Target, a META domain-containing protein from an unclassified Mesorhizobium: MQARITVDDKLLFISDMRHQVDPLADVPQTIMLKMVSPSAEPTASIFDQLWLVDYVDGIGAIAAPQATFRVSEAGKAGGSGPCNTYFATAKLDGQTIVIRDIGSTYKACAPEVMAEEKALFDALAKAASYRVEAGKLIISDKDDREILRFSAAS

Starting design, a 65-residue minibinder: SRYNVENNPRLRRILDEKLREADREGWDVIQWLPEDRVQFDFIDPKTGRIVMSMIFDKNGLRIIQ

Predicted structure:
């Protein structure tokens, strides 16, 4: 083996600690991020994608802080509002989406952030239809007015 | 929701007292926004059970323990 054993006992000890403490220590961090990140390819699916809120009816375009939205095929929806964590029941059928029973944690943030969160929840409760186009999710109310717009978090 | 704790100072004071109790007891507070009410569930994180609910609807405030 290498002469390092006789001179660099400290390095060998540190390597052992890494394997004992973190079994994934040999996995490069960039591979770890790819394993947990969404695919780089555009997806047409609304499901199991992290969506960043770009526009909320009543507020307008959102730059920061951005709320998030995710929905599963089982109808579990939620995200950051962006002050509170929220969750809801969603029913999807074709292009129809109905979001009900929004619940959230109840902490206080700055007034502008609270207004954004309230507007998001109000818009989600009015959701009637959706479409996914070029990495954007657009939700409309029952009158086909666009009330929410999202970008895929890539 | 239109069921408005913010427009009734007495109801707001009751909510604030219960929120302070939740802080002292370490309860989690969840707000629900169904179409006909605003509801707050106070949850003991050690058991996961609701220890109290406050319901604000067209008839005022109900507390369920």
């Amino acid at each position: 083996m290498q002469a390092r054993i006789t001179v660099d006992d400290k390095l060998l000890f540190i390597s052992d600690m890494r394997h004992q403490v973190d079994p994934l220590a040999d996995v490069p961090q960039t591979i770890m991020l790819k394993m947990v990140s969404p695919s780089a390819e555009p997806t047409a699916s609304i499901f199991d994608q992290l969506w960043l809120v770009d526009y909320v009816d009543g507020i307008g375009a959102i730059a920061a802080p951005q709320a998030t939205f995710r929905v599963s095929e089982a109808g579990k929806a939620g995200g950051s509002g962006p002050c509170n964590t929220y969750f809801a029941t969603a029913k999807l059928d074709g292009q129809t989406i109905v979001i009900r029973d929004i619940g959230s944690t109840y902490k206080a943030c700055a007034p502008e952030v609270m207004a954004e969160e309230k507007a998001l929840f109000d818009a989600l409760a009015k959701a009637a239809s959706y479409r996914v186009e070029a990495g954007k999710l657009i939700i409309s109310d029952k009158d086909d007015r666009e009330i929410l717009r999202f970008s895929a978090a890539s | 929701s239109r069921y408005n704790v913010e427009n009734n100072p007495r109801l707001r004071r009751i909510l604030d007292e219960k929120l302070r109790e939740a802080d002292r007891e370490g309860w989690d507070v969840i707000q629900w926004l169904p179409e006909d009410r605003v509801q707050f569930d106070f949850i003991d994180p050690k058991t996961g059970r609701i220890v109290m609910s406050m319901i604000f609807d067209k008839n005022g405030l109900r507390i369920i323990q």

The site centered on a target strand, Ile102 to Ser104, with neighboring Phe87, the loop residues Asp101, Thr105 and Tyr106, and helices bearing Lys10, Phe13, Ile14, Lys118 and Phe121. The binder's first strand paired with this strand through backbone hydrogen bonds, from binder Gln31 to target Ser104 and from binder Leu33 to target Ile102. Hydrophobic side chains packed around the pairing, with binder Leu19, Val29 and Phe40 gathered at target Tyr106.

All structures and outcomes here were predicted rather than measured, and real binding may differ. Each design carried one substitution and was compared with the reference, the best design up to that point.

Glutamate in place of Lys58, in a binder loop, was scored as a predicted gain. Neither residue held a steady contact with the target, so local interactions did not explain the result. The pose shifted and binder Leu15 came to rest against target Tyr106, which suggested an indirect effect of the charge reversal. Glu58 was carried forward in the new reference.

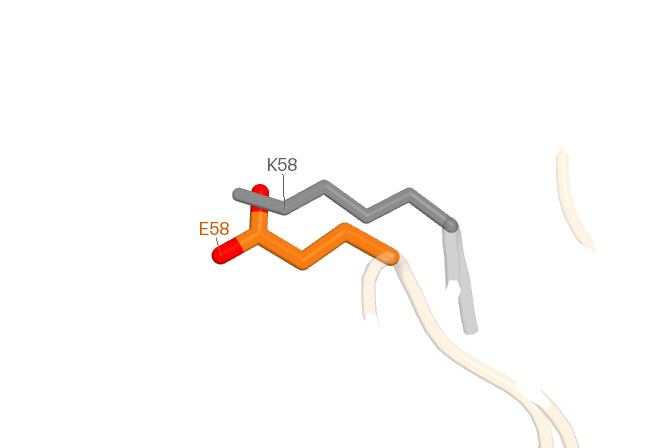
Glutamate in place of binder Lys58, with the old binder overlaid on the new pose and no target residue near enough to draw; close-ups show old side chains in gray, new ones in orange and target residues in blue. Dashes in these pictures mark polar contacts in a single prediction; some don't hold up in repeat predictions, and the text doesn't count them.

With aspartate in place of Asn4, also in a binder loop, predicted binding appeared unaffected. The asparagine had no stable partner, whereas the aspartate formed a salt bridge with target Lys118. Exposed ion pairs often yield little because both charges must give up some contact with water, which may have applied here. The reference kept Asn4.

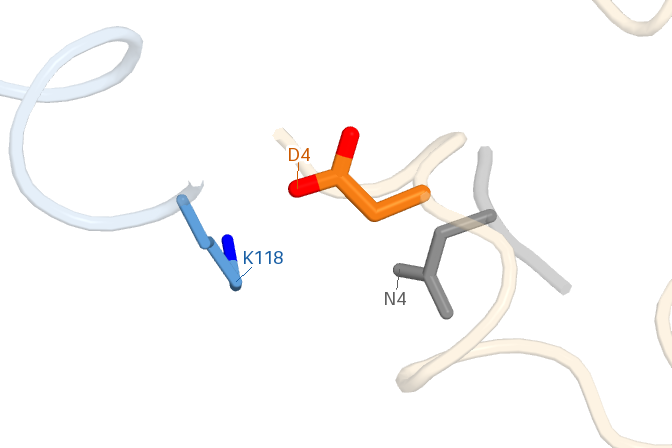
Aspartate in place of binder Asn4, shown with target Lys118.

Serine in place of Trp32, on the binder's first strand, left modelled affinity far below that of the reference. The tryptophan had packed against target Lys10, Phe13, Ile14, Phe87, Ile102 and Gly103. Serine only grazed Lys10, Ile102 and Gly103, and the pose moved. A small polar side chain probably could not cover the largely hydrophobic surface between the target's helix and strands, and Trp32 was retained.

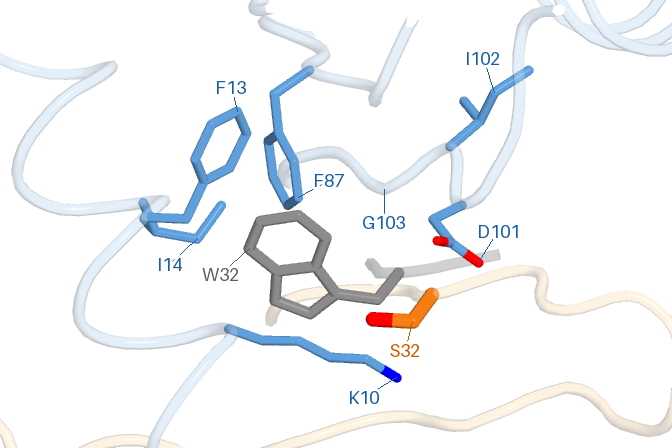
Serine in place of binder Trp32, with target Lys10, Phe13, Ile14, Phe87 and Asp101 to Gly103.

Leucine in place of Pro34, further along the same strand, was predicted to strengthen binding. Proline had only brushed target Asp101, whereas leucine packed against it. The pose adjusted, and binder Leu33 regained a contact with target Phe121 seen in the starting design. Leucine reaches farther than proline and frees the backbone from its ring, and either property could have helped the strand settle. This design, carrying Glu58 and Leu34, became the reference.

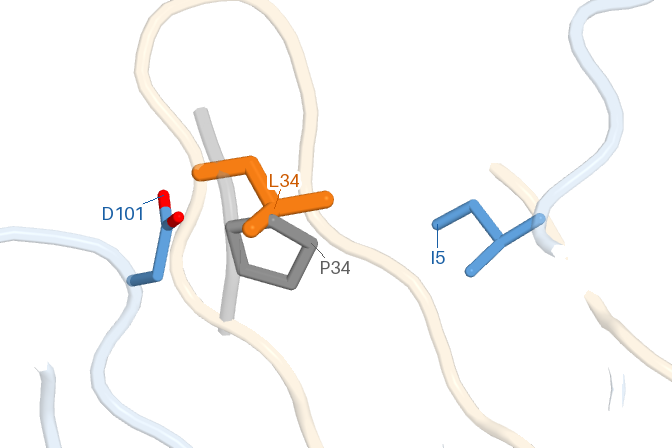
Leucine in place of binder Pro34, with target Ile5 and Asp101.

Glycine in place of Arg62, on the binder's fourth strand, was scored as neutral for predicted binding. The arginine's faint contact with target Ala3 disappeared and the pose shifted. That contact evidently contributed little, and the reference was unchanged.

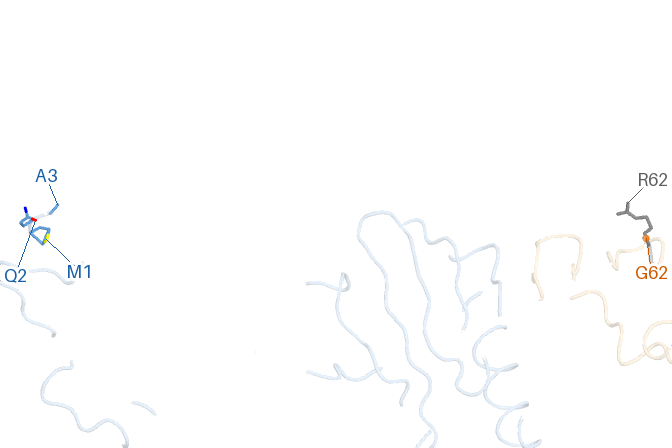
Glycine in place of binder Arg62, with target Met1, Gln2 and Ala3.

In the presence of aspartate in place of Glu6, computed binding appeared unchanged. The substitution shortened a binder loop side chain while preserving its charge. Although the pose moved, neither residue engaged the target steadily, and Glu6 was kept.

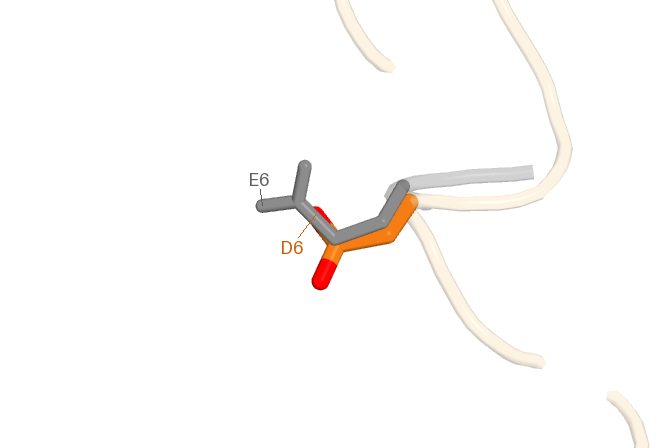
Aspartate in place of binder Glu6, with no target residue close enough to draw.

With valine in place of binder Trp32, predicted affinity fell sharply from the reference. In that reference, the tryptophan lay against target Lys10, Phe13, Ile14, Phe87, Asp101 and Gly103. Valine retained only Gly103, in an altered pose. Since valine is hydrophobic and well suited to strands, the loss suggested that this position also needed the reach and broad face of the indole ring. The substitution was discarded.

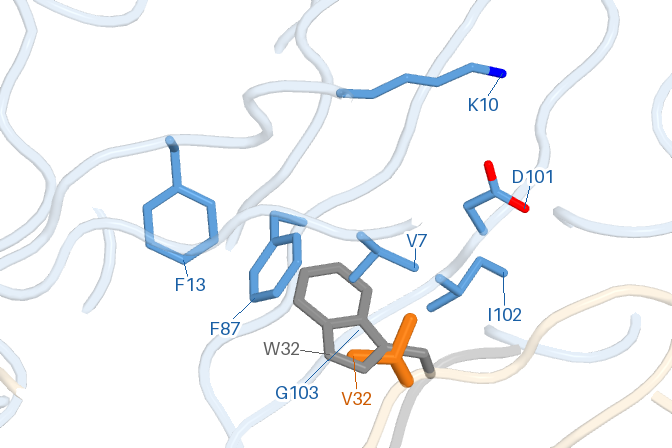
Valine in place of binder Trp32, with target Val7, Lys10, Phe13, Phe87 and Asp101 to Gly103.

Arginine in place of Glu35, in the loop after the binder's first strand, was predicted to leave binding about the same. The pose shifted, but neither side chain made lasting contact with the target. Charge at this position seemed to matter little, and Glu35 remained.

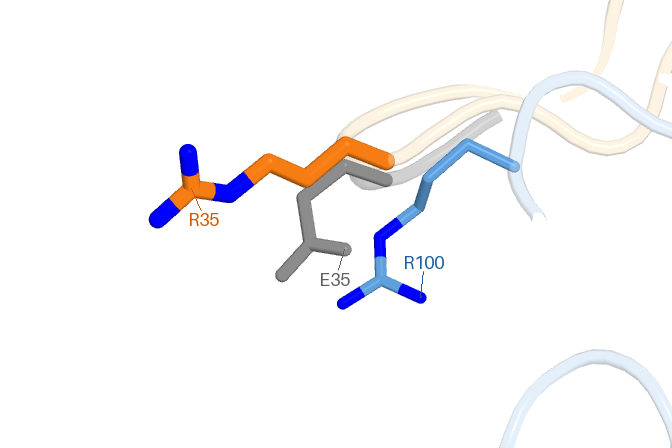
Arginine in place of binder Glu35, shown with target Arg100.

Phenylalanine in place of Leu33, on the binder's pairing strand, was scored as a large predicted loss. Like leucine, it made the backbone hydrogen bond to target Ile102 and packed against target Phe121, and it added packing against Ile102. The contacts alone therefore did not account for the loss. The pose changed, possibly because the larger, rigid ring fitted poorly in a space that suited leucine. Leu33 was retained.

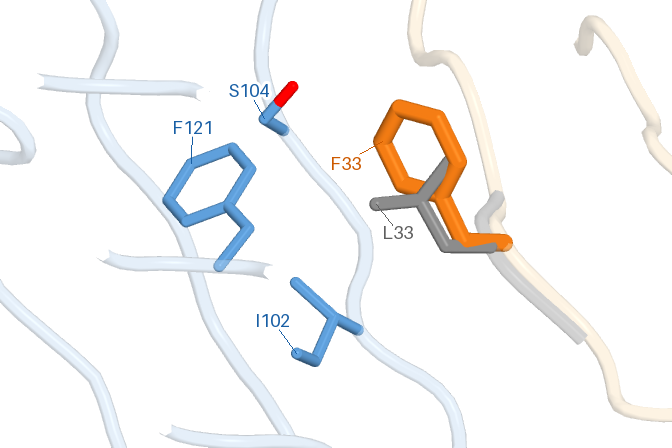
Phenylalanine in place of binder Leu33, with target Ile102, Ser104 and Phe121.

With glutamate in place of binder Arg62, modelled binding appeared unaffected. As with glycine, the pose moved and the marginal contact with target Ala3 was lost. The similar results for positive, negative and absent side chains implied that the interface depended little on this position. Arg62 stayed in the reference.

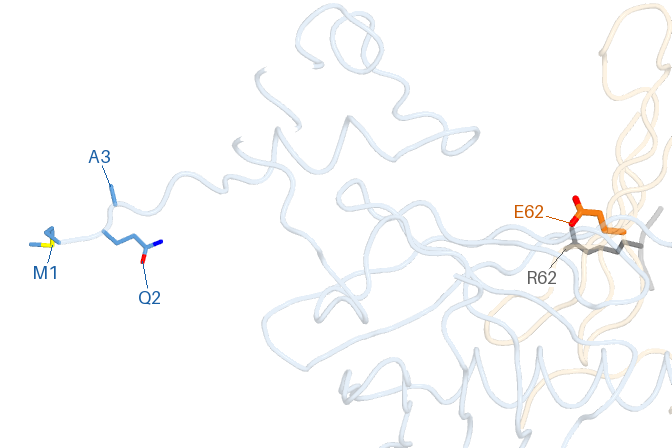
Glutamate in place of binder Arg62, with target Met1, Gln2 and Ala3.

Valine in place of Arg49, in a binder loop, roughly retained the predicted affinity of the reference. The arginine had no persistent target contact, and the valine found none in the shifted pose. Added hydrophobicity apparently offered nothing without a surface to pack against, and it was not carried forward.

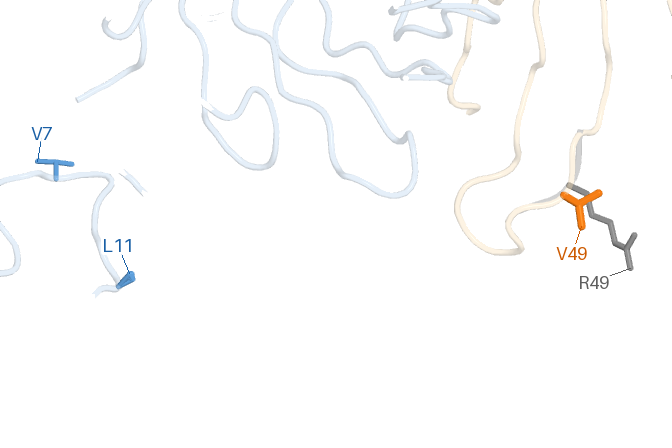
Valine in place of binder Arg49, with target Val7 and Leu11.

Threonine in place of Gln31, on the binder's first strand, was predicted to weaken binding. Both residues formed the backbone hydrogen bond to target Ser104 and lay against target Tyr106, so the contacts gave no clear explanation. The pose did shift, and the shorter, branched threonine may have covered the tyrosine ring less well. Gln31 was kept.

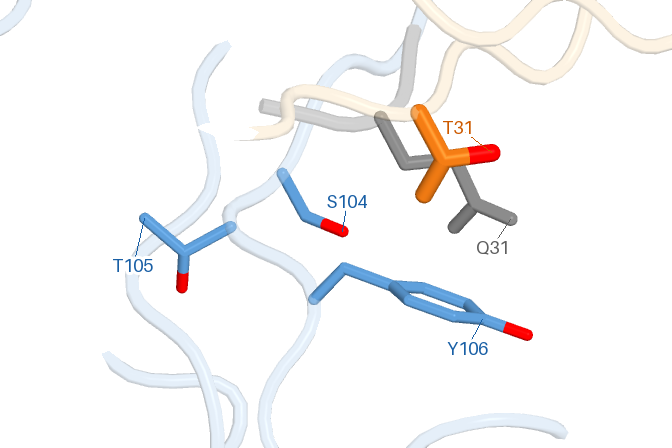
Threonine in place of binder Gln31, with target Ser104, Thr105 and Tyr106.

Glutamine in place of binder Trp32 was scored as a large loss in computed binding. The pose changed, and packing against target Lys10, Phe13, Ile14, Phe87 and Asp101 was lost, leaving only Gly103. Glutamine is longer than serine or valine, but its flexible, polar side chain was presumably no replacement for a wide aromatic surface. The reference stood.

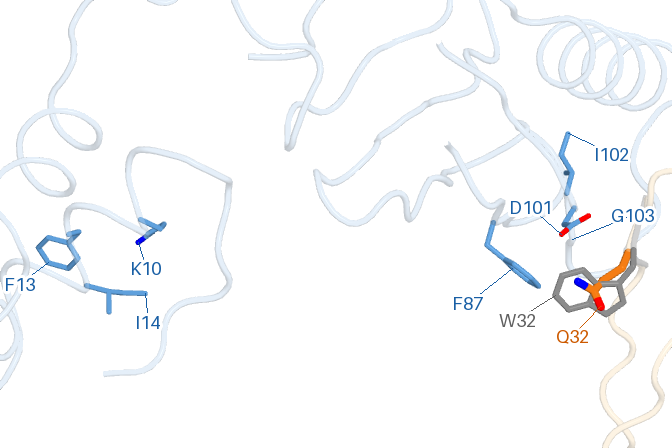
Glutamine in place of binder Trp32, with target Lys10, Phe13, Ile14, Phe87 and Asp101 to Gly103.

In the presence of asparagine in place of Ser1, at the binder's amino terminus, predicted binding appeared much the same. Both small polar residues made only glancing contact with target Asp122. The pose shifted and binder Glu6 came against target Lys118, without evident benefit, and Ser1 was retained.

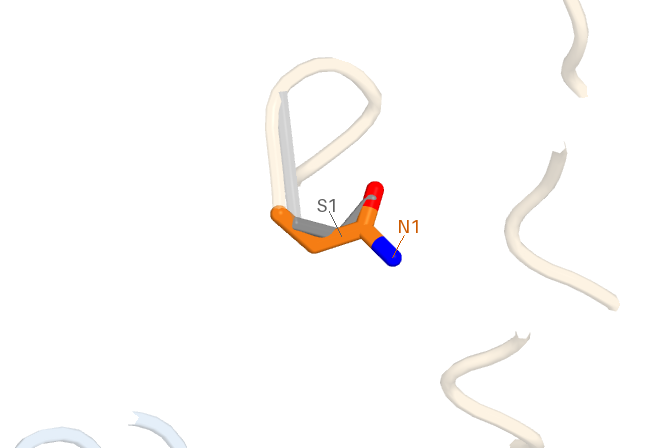
Asparagine in place of binder Ser1, with no target residue close enough to draw.

With glutamine in place of binder Leu33, modelled affinity dropped below the reference. The backbone hydrogen bond to target Ile102 survived, but the pose moved and packing against target Phe121 was lost. This loss was smaller than with phenylalanine. Together, the variants suggested a need for both hydrophobic character and a leucine-like shape, so Leu33 remained.

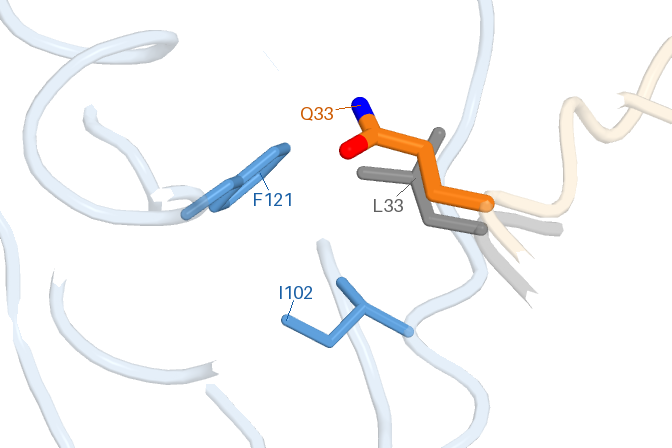
Glutamine in place of binder Leu33, with target Ile102 and Phe121.

Asparagine in place of binder Trp32 was predicted to weaken binding. In a shifted pose, the tryptophan's extensive packing gave way to light contacts with target Phe87, Ile102 and Gly103, again consistent with a side chain too small for the surface. The loss was milder than with serine, valine or glutamine, for reasons the contacts did not reveal. Trp32 was kept.

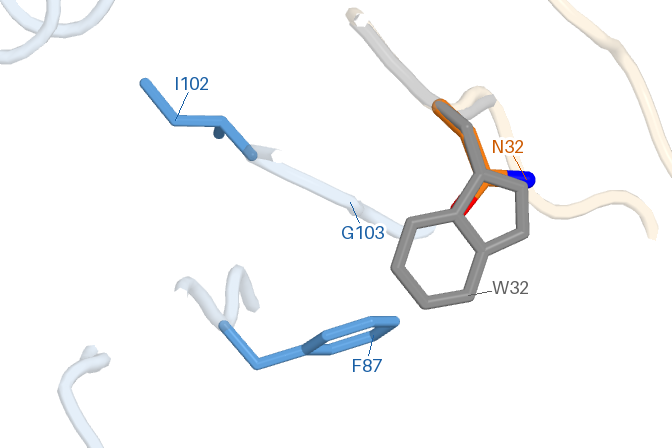
Asparagine in place of binder Trp32, with the old binder overlaid on the new pose and target Phe87, Ile102 and Gly103 drawn.

The best design overall carried glutamate in place of Lys58 and leucine in place of Pro34. It was predicted to bind far better than the starting design, and its interface was modelled with confidence.

Final design: SRYNVENNPRLRRILDEKLREADREGWDVIQWLLEDRVQFDFIDPKTGRIVMSMIFDENGLRIIQ

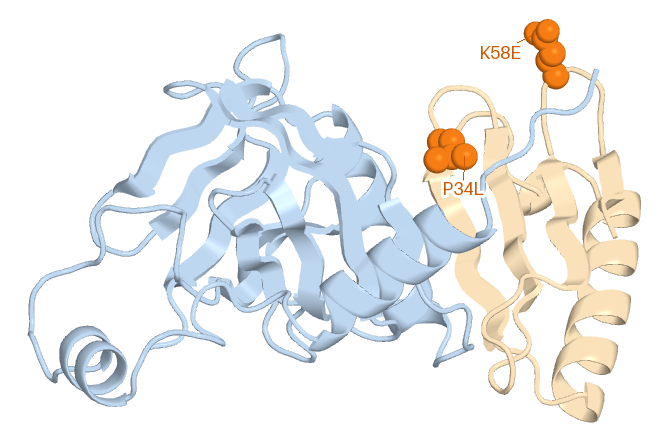
The whole final complex, with the target in pale blue, the binder in pale orange and the side chains that differ from the start as orange spheres.

Overall, the predictions favored a binder strand hydrogen-bonded through its backbone to target Ile102 and Ser104, with closely fitting side chains at binder positions 31 to 34. Position 32 favored the large aromatic face of tryptophan, spanning target Lys10, Phe13, Ile14 and Phe87. Position 33 favored leucine against target Phe121, position 31 glutamine over threonine against target Tyr106, and position 34 leucine over proline against target Asp101. Binder Leu19, Val29 and Phe40 on target Tyr106, and binder Ile30 on target Ile14, Phe87, Ser104 and Thr105, added hydrophobic packing, as did binder Ile50 on target Val7 and binder Ile64 on target Gln2, although none was varied. Glutamate was favored at binder position 58 without a steady contact, while the substitutions at 1, 4, 6, 35, 49 and 62 made little difference, even when one added a salt bridge. The predictions argued chiefly against smaller side chains at position 32, whether polar or hydrophobic, and against a bulkier aromatic or a polar residue at 33.